# Side-chain changes in a nanobody directed at a MalT-like TPR protein

The nanobody covered a helical surface of a MalT-like TPR region domain-containing protein from Methylomonas, where aromatic and aliphatic side chains lay among amides and charged groups. All structures and binding effects described here came from computation, not from experiment.

Target sequence, possibly a single domain of the protein: MAKRDSQLGSNYSADTASGPIGQRVATLQREAGKYKGENFPAAVTCLQEAAELMRQHPSYYPLERWLRLPMLLQQVGRFDEAIEEFHRLLNETDERVKHEVTRQSPAIRLKFVHLNYFQIYKKMSLACKRQKLVNQAKQYALLADQHYQAFLDMSVDSCCYRKSSARYTNNDF

Starting nanobody sequence: QVQLQESGGGLVQPGGSLRLSCAASGTISGFNAAGWYRQAPGKERELVASIGGFGATVYAESVEGRFTISRDNVKNTLYLQMNSLKPEDTAMYYCRDFNSGSWGQGTQVTVSS

Structure prediction before any mutation:
Amino acid sequence: MAKRDSQLGSNYSADTASGPIGQRVATLQREAGKYKGENFPAAVTCLQEAAELMRQHPSYYPLERWLRLPMLLQQVGRFDEAIEEFHRLLNETDERVKHEVTRQSPAIRLKFVHLNYFQIYKKMSLACKRQKLVNQAKQYALLADQHYQAFLDMSVDSCCYRKSSARYTNNDF
Amino acid sequence: QVQLQESGGGLVQPGGSLRLSCAASGTISGFNAAGWYRQAPGKERELVASIGGFGATVYAESVEGRFTISRDNVKNTLYLQMNSLKPEDTAMYYCRDFNSGSWGQGTQVTVSS
């Protein structure tokens, strides 16, 4: 029937950090959206400031908010910086997943580490494709598929994960 | 901060092999995500190999099957094994730590008969 759990994962009060830092991050990300198309340097600055605050004040932020910075960097031709940021996000996955799951078992965290890697590698593949790096794009796509399969192969109760608004799978919980 | 120092470059004949090393020091506890870049005279710098969080490796088409990236996090060292070297591999080679964004100073590889 309906994808209620996925839609509930898009519930904004449950999906984002609250308080002054969370509000500042949301403001910066919204301002970046307003600058896109007319002032790309300002949009990048806003997303860089948001990412710094998110790192300095760890909390739950959906992965798609983290991914905005490297995707914008790639869009404006700063490809080496985009790759650096993608790899930084991969490196930080264990910490990010701690905030995404409601129970801290190694199996639950590993399952959602794989989901994080799938989403990041999928964006890296897209970035490479846009840069005409076909071989690297294929390799990242393969890595993404491998992690998605690993995610599917691990069985955990869906209540163990704080849903983001991301639509990374059509699985029922 | 992170300081990176490459070594292992030199002059080699076509078909030869070299192993590049990149030693990391400072506030780094081994490499997690890192890469090797190269820049030939008059060309833009290109990423030729990278290694990521689960040890996954990615290569540019021009070096796949000939080059191997690896790391030893006990020694805080990133490696690039280069086999079946060609004149077109002649370049300055740089390592980069993706977490800090730091670059090394580079080591020259020259493939010439």

Residues were numbered sequentially along each chain, without an antibody scheme. The binder's CDR1 and CDR3 met the target helix bearing Ile83, Glu84, His87, Arg88 and Asn91. CDR2 reached target Val113, Tyr117 and the stretch from Asn135 to His147. Each variant was made from, and compared with, the best design so far, called the baseline.

## Variant 1: A33T, S50Y and V58I

The combination of A33T, S50Y and V58I ranked far lower than the starting design. Binder Ala33 had rested against target His87, Ser50 had grazed His87 and Tyr140, and Val58 had fitted against Gln136, Gln139 and Tyr140. The variant could not be placed reliably on the target, so its contacts were unknown. Every change added bulk, which suggested crowding without identifying the residue responsible.

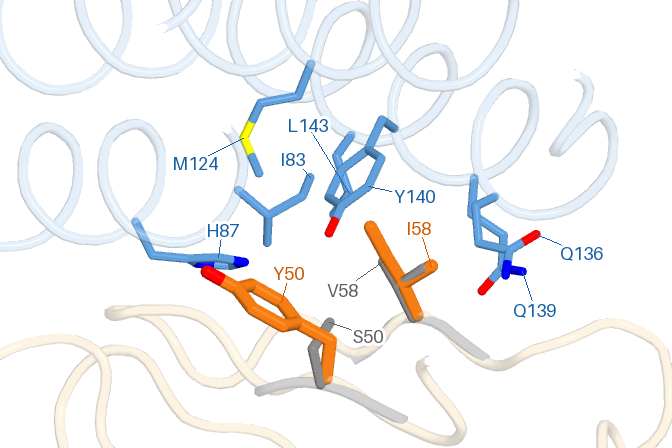
V58I and S50Y are overlaid on the baseline pose near target His87, Gln139 and Tyr140, with old side chains gray, new ones orange and target residues blue. The close-ups each come from a single predicted structure, whose polar contacts are dashed; only those that persist from model to model count as bonds in the text.

## Variant 2: S50W

S50W alone produced a large predicted loss. The small CDR2 serine had made only marginal contact with target His87 and Tyr140, and no dependable binding mode emerged with tryptophan. Sparse contact need not mean free space, and the indole ring probably required more room than this site offered.

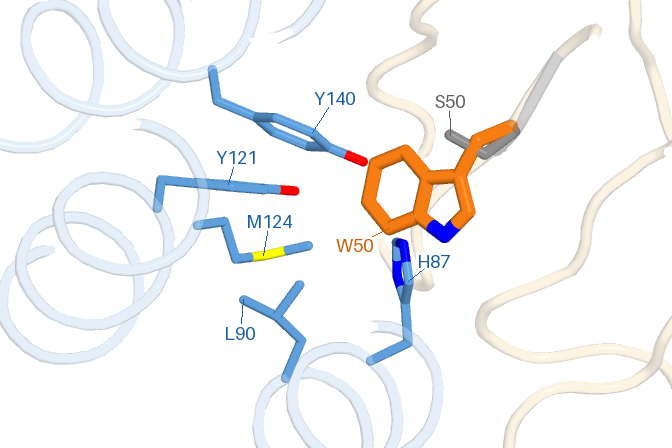
S50W is superimposed on the baseline pose beside target His87, Tyr121, Met124 and Tyr140.

## Variant 3: Y59Q

With Y59Q, the nanobody was a poorer predicted binder. Tyr59 in CDR2 had formed backbone hydrogen bonds with target Asn135 and Gln139, whereas the variant's placement was uncertain. Glutamine has the same backbone groups, so the contacts did not explain the loss. The tyrosine side chain may have helped hold this segment in position.

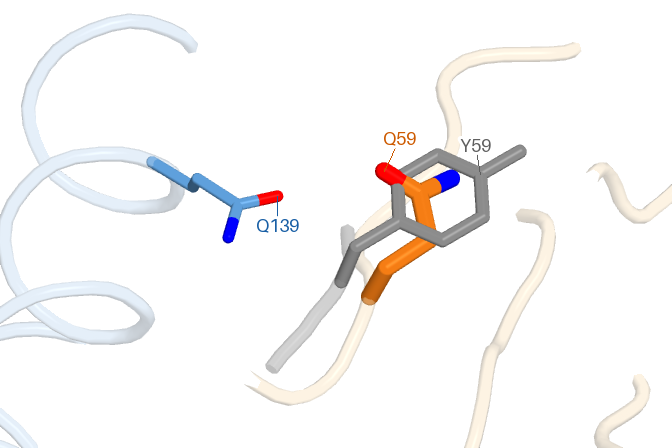
Y59Q is shown with target Gln139.

## Variant 4: F98S

F98S ranked far below the baseline. The CDR3 phenylalanine had lain against target Ile83 and His87, and the serine variant gave no trustworthy complex. A phenyl ring can cover both an aliphatic side chain and an imidazole, and a short, polar serine presumably could not replace that surface.

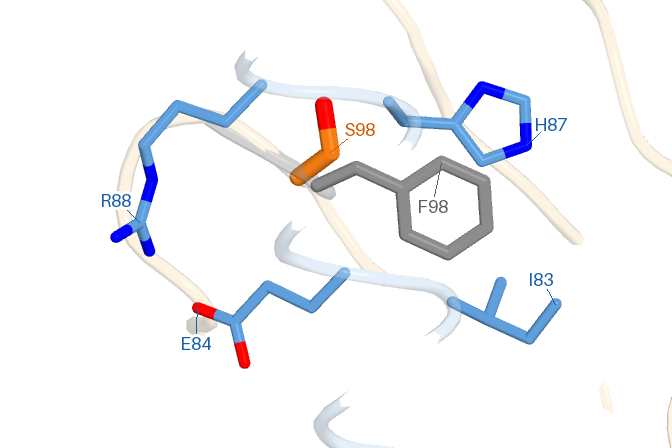
F98S is laid onto the baseline pose near target Ile83, Glu84, His87 and Arg88.

## Variant 5: N32D, G53F and F98L

Together, N32D, G53F and F98L gave a much poorer predicted binder. Binder Asn32 had hydrogen-bonded to target Asn91, Gly53 had skimmed Tyr117, and Phe98 had covered Ile83 and His87. The new arrangement was unresolved. Loss of an amide donor, added bulk in CDR2 and removal of the CDR3 ring were all plausible causes.

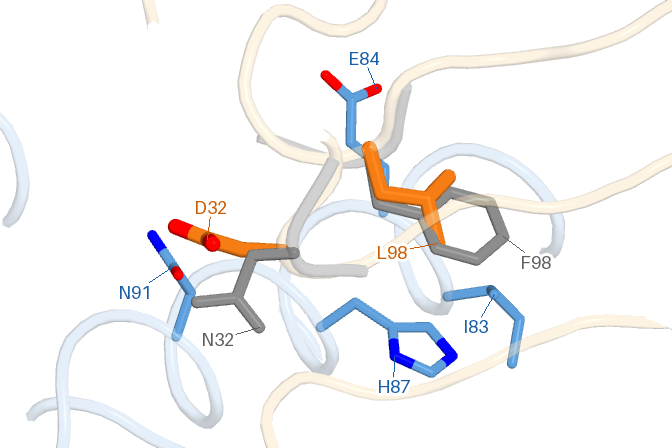
F98L and N32D appear on the baseline pose with target Ile83, His87 and Asn91.

## Variant 6: G53R, V58I and N99D

A large predicted loss followed G53R, V58I and N99D. Binder Gly53 had sat at the edge of target Tyr117, and Val58 against Gln136, Gln139 and Tyr140. Asn99 in CDR3 had made a backbone hydrogen bond with target Arg88 and a hydrogen bond with Asn91. New charges or extra volume may have disturbed these sites, but no reliable pose was available to show how.

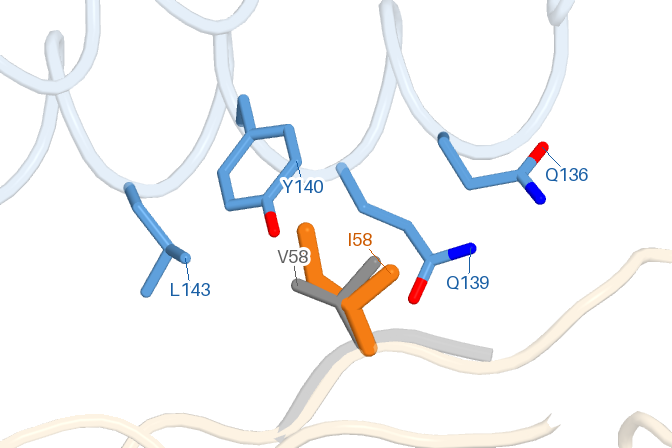
V58I is overlaid on the baseline pose among target Gln136, Gln139, Tyr140 and Leu143.

## Variant 7: N32E, F54R and A56H

The variant carrying N32E, F54R and A56H ranked much lower. In the baseline, binder Asn32 bonded to target Asn91, Phe54 lay against Val113, Tyr117 and His147, and Ala56 touched Leu143. The variant had no well-defined position on the target. Charged or polar groups may have suited the largely nonpolar CDR2 contacts poorly, although the longer, acidic residue in CDR1 could also have contributed.

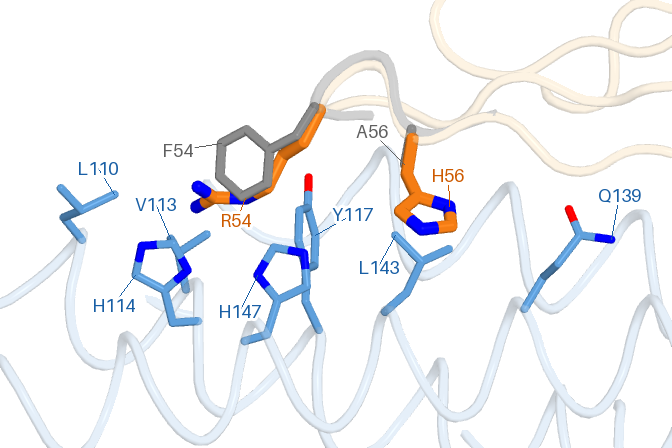
F54R and A56H are superimposed on the baseline pose near target Val113, Tyr117, Leu143 and His147.

## Variant 8: S50R

S50R made the nanobody a far poorer predicted binder. The serine's slight contact with target His87 and Tyr140 gave way to a complex too uncertain to interpret. Since flexible, charged arginine and rigid tryptophan both ranked far lower as single changes, size was the simplest shared explanation.

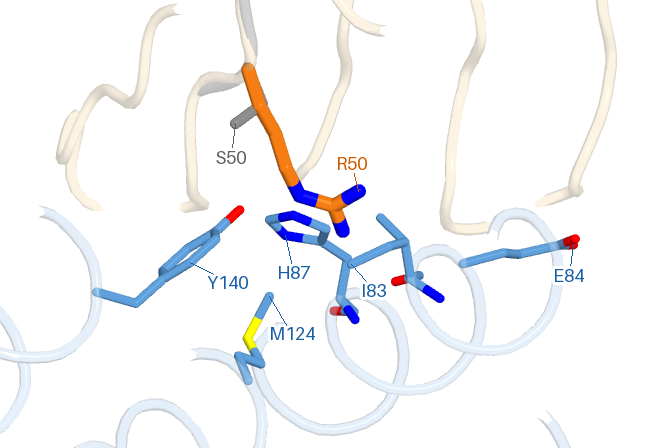
S50R is placed on the baseline pose beside target Glu84, His87, Met124 and Tyr140.

## Variant 9: R96K

R96K ranked higher and became the new baseline. At this CDR3 position, both arginine and lysine lay against target Glu84 and formed a salt bridge with it. The contacts therefore did not account for the gain. Lysine kept the complementary charge, and its smaller end group may have been easier to accommodate.

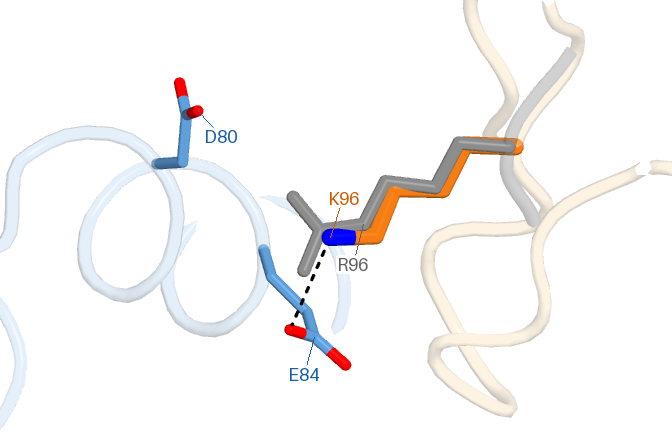
R96K is shown with target Asp80 and Glu84.

## Variant 10: A33N, F54Y and A56N

Adding A33N, F54Y and A56N to the R96K baseline brought a predicted loss. Binder Asn33 kept the contact with target His87 and added a hydrogen bond to it. Binder Tyr54 retained Val113, Tyr117 and His147 as partners and also reached His114, while binder Asn56 stayed on Leu143 and bonded to Tyr121 and His147. Elsewhere, target Asn91 gained a hydrogen bond from binder Asn99 but lost its packing with Asn32.

The added hydrogen bonds thus did not yield a better design. Polar groups give up water on entering an interface, and the new bonds may not have repaid that cost.

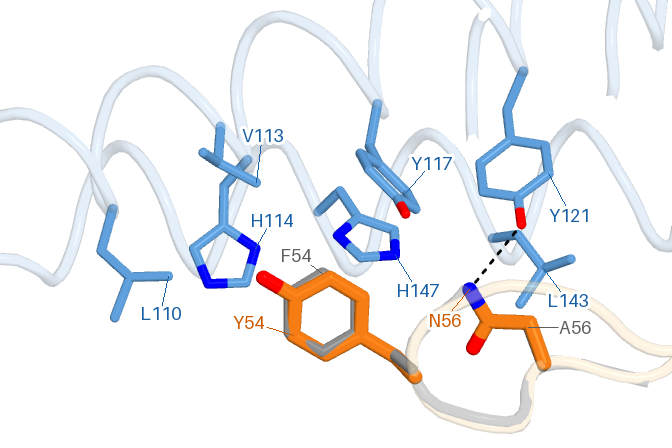
F54Y and A56N are shown among target His114, Tyr117, Tyr121, Leu143 and His147.

## Variant 11: G53T, F54M and F98L

G53T, F54M and F98L jointly ranked far lower. In the baseline, binder Gly53 brushed target Tyr117 and Tyr121, Phe54 met Val113, Tyr117 and His147, and Phe98 covered Ile83, Glu84 and His87. No convincing pose was obtained. The result was consistent with a need for the ring at position 98, but the CDR2 changes prevented a firm assignment.

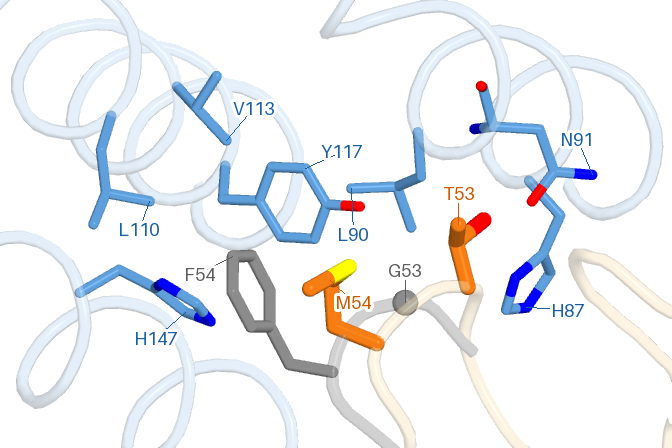
F54M and G53T are laid onto the baseline pose near target Leu90, Val113, Tyr117 and His147.

## Variant 12: Y59Q

On the R96K baseline, Y59Q caused a large predicted loss. Binder Tyr59 had still made its backbone hydrogen bonds with target Asn135 and Gln139, and glutamine again left the binding mode in doubt. The repeated loss supported an indirect role for the side chain.

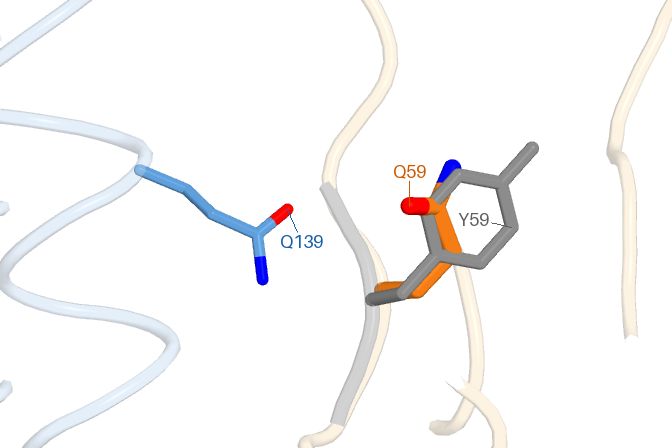
Y59Q appears beside target Gln139.

## Variant 13: N32G, F54E and G101L

With N32G, F54E and G101L, the design ranked far lower. The binder shifted on the target, and its Glu54 formed a salt bridge with target Lys98 in place of the phenylalanine's contacts with Val113, Tyr117 and His147. Binder Gly32 and Leu101 found no consistent partner, whereas their predecessors had bonded to Asn91 and grazed Glu84, respectively.

Binder Asn99 gained a hydrogen bond to target Asn91, but Tyr59 lost its backbone bond to target Asn135 and Phe98 left target Ile83. The new polar contacts apparently did not compensate for those given up.

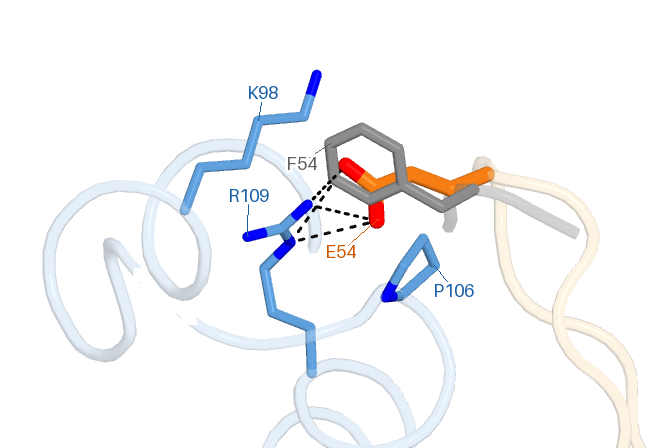
F54E is shown near target Lys98, Pro106 and Arg109, with the old binder laid onto the new pose.

## Variant 14: Y59F

Y59F was a much poorer predicted binder than the baseline. Only a hydroxyl group was removed, yet the complex could no longer be modelled with confidence. The tyrosine's bonds to target Asn135 and Gln139 had involved the backbone and offered no explanation. Its hydroxyl may have supported the nanobody's local structure in a way that neither phenylalanine nor glutamine reproduced.

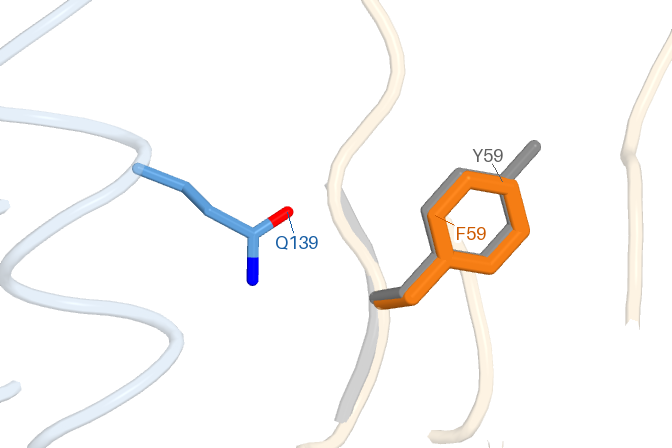
Y59F is overlaid on the baseline pose next to target Gln139.

## Variant 15: G53V

G53V ranked about level with the baseline and was not carried forward. Where binder Gly53 had only skimmed target Tyr117 and Tyr121, valine settled against Leu90 and Tyr117. Its neighbor Phe54, however, lost contact with target Val113, so the effects may have cancelled. Glycine was evidently not essential here.

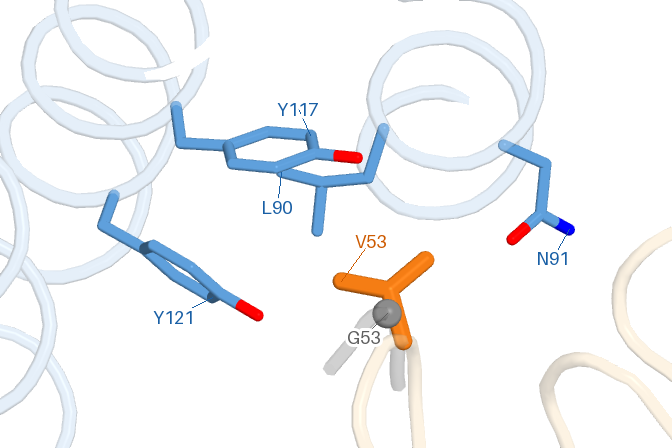
G53V is shown with target Leu90, Asn91, Tyr117 and Tyr121.

## Variant 16: F54M, S100D and G101S

The combination of F54M, S100D and G101S gave a large predicted gain and became the baseline. Binder Met54 lay against target Tyr117 and Tyr121, whereas phenylalanine had met Val113, Tyr117 and His147. In CDR3, Ser101 hydrogen-bonded to target Glu84, which glycine had only grazed, and Asp100 remained as marginal to Glu84 as serine had been. Framework Tyr37 also came into contact with target Asp80.

Flexible methionine often fits well against aromatic rings, and a serine hydroxyl is a good donor to a carboxylate. Either could have helped, but no change was tested alone. F54M had also been present in the much poorer variant 11, so it did not ensure a gain.

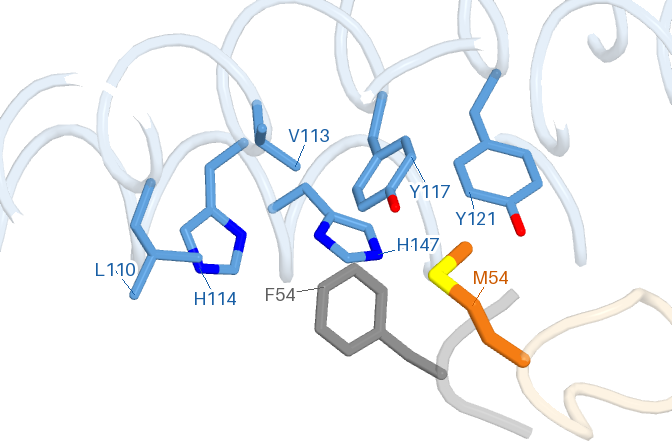
F54M is shown among target Val113, Tyr117, Tyr121 and His147.

## Variant 17: S50E, V58A and Y59G

S50E, V58A and Y59G together ranked far below the new baseline. Binder Ser50 had lightly touched target Tyr140, Val58 had rested on Gln136, Gln139 and Tyr140, and Tyr59 had made backbone bonds with Asn135 and Gln139. The variant lacked a credible pose. It put a larger, charged residue at position 50, trimmed a packing side chain and removed the tyrosine, any of which might have unsettled CDR2.

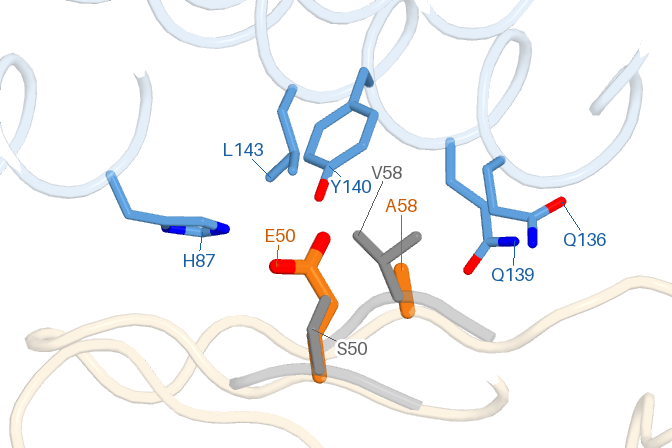
V58A and S50E are superimposed on the baseline pose near target His87, Gln136, Gln139 and Tyr140.

## The final design

The best design was variant 16, which carried F54M, R96K, S100D and G101S. It ranked far higher than the starting nanobody, and its interface was modelled with confidence.

Final sequence: QVQLQESGGGLVQPGGSLRLSCAASGTISGFNAAGWYRQAPGKERELVASIGGMGATVYAESVEGRFTISRDNVKNTLYLQMNSLKPEDTAMYYCKDFNDSSWGQGTQVTVSS

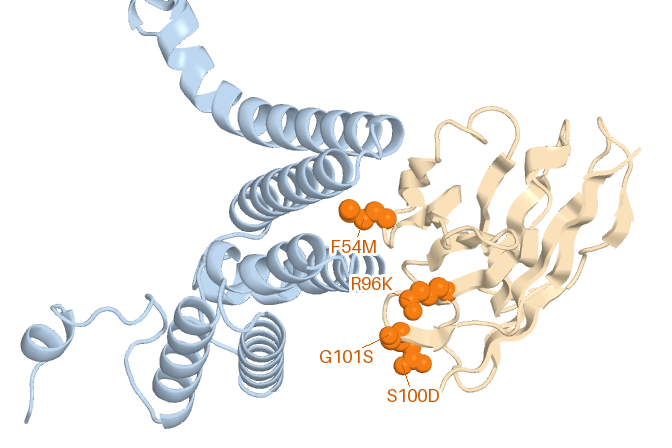
The whole final complex is shown with the target pale blue, the binder pale orange and the side chains that differ from the start as orange spheres.

## What the predictions favored

Around target Glu84, the predictions favored a positive side chain at binder position 96, with lysine preferred to arginine, and the best design added a small hydrogen-bond donor, Ser101. They also favored aromatic Phe98 over target Ile83, Glu84 and His87, as every variant that replaced it ranked far lower. Along the same helix, binder Tyr37 met target Asp80, Ala33 met His87, and the amide of Asn32 bonded to Asn91.

In CDR2, the favored design used nonpolar side chains: Met54 against target Tyr117 and Tyr121, Ala56 against Leu143, and Val58 against Gln136, Gln139 and Tyr140. Met54, Asp100 and Ser101 were supported only as a set. Binder position 50 was best left a small serine and position 59 a tyrosine, whose backbone bonded to target Asn135 and Gln139. Framework Glu61 and Glu64 also engaged target Asn135.

The predictions disfavored bulk at position 50, replacement of Tyr59 or Phe98, and combinations that put a charge at position 54 or a larger polar residue at 56. Extra hydrogen bonds or salt bridges did not by themselves signal a predicted gain, and the higher-ranking variants refined the interface while keeping most existing contacts in place.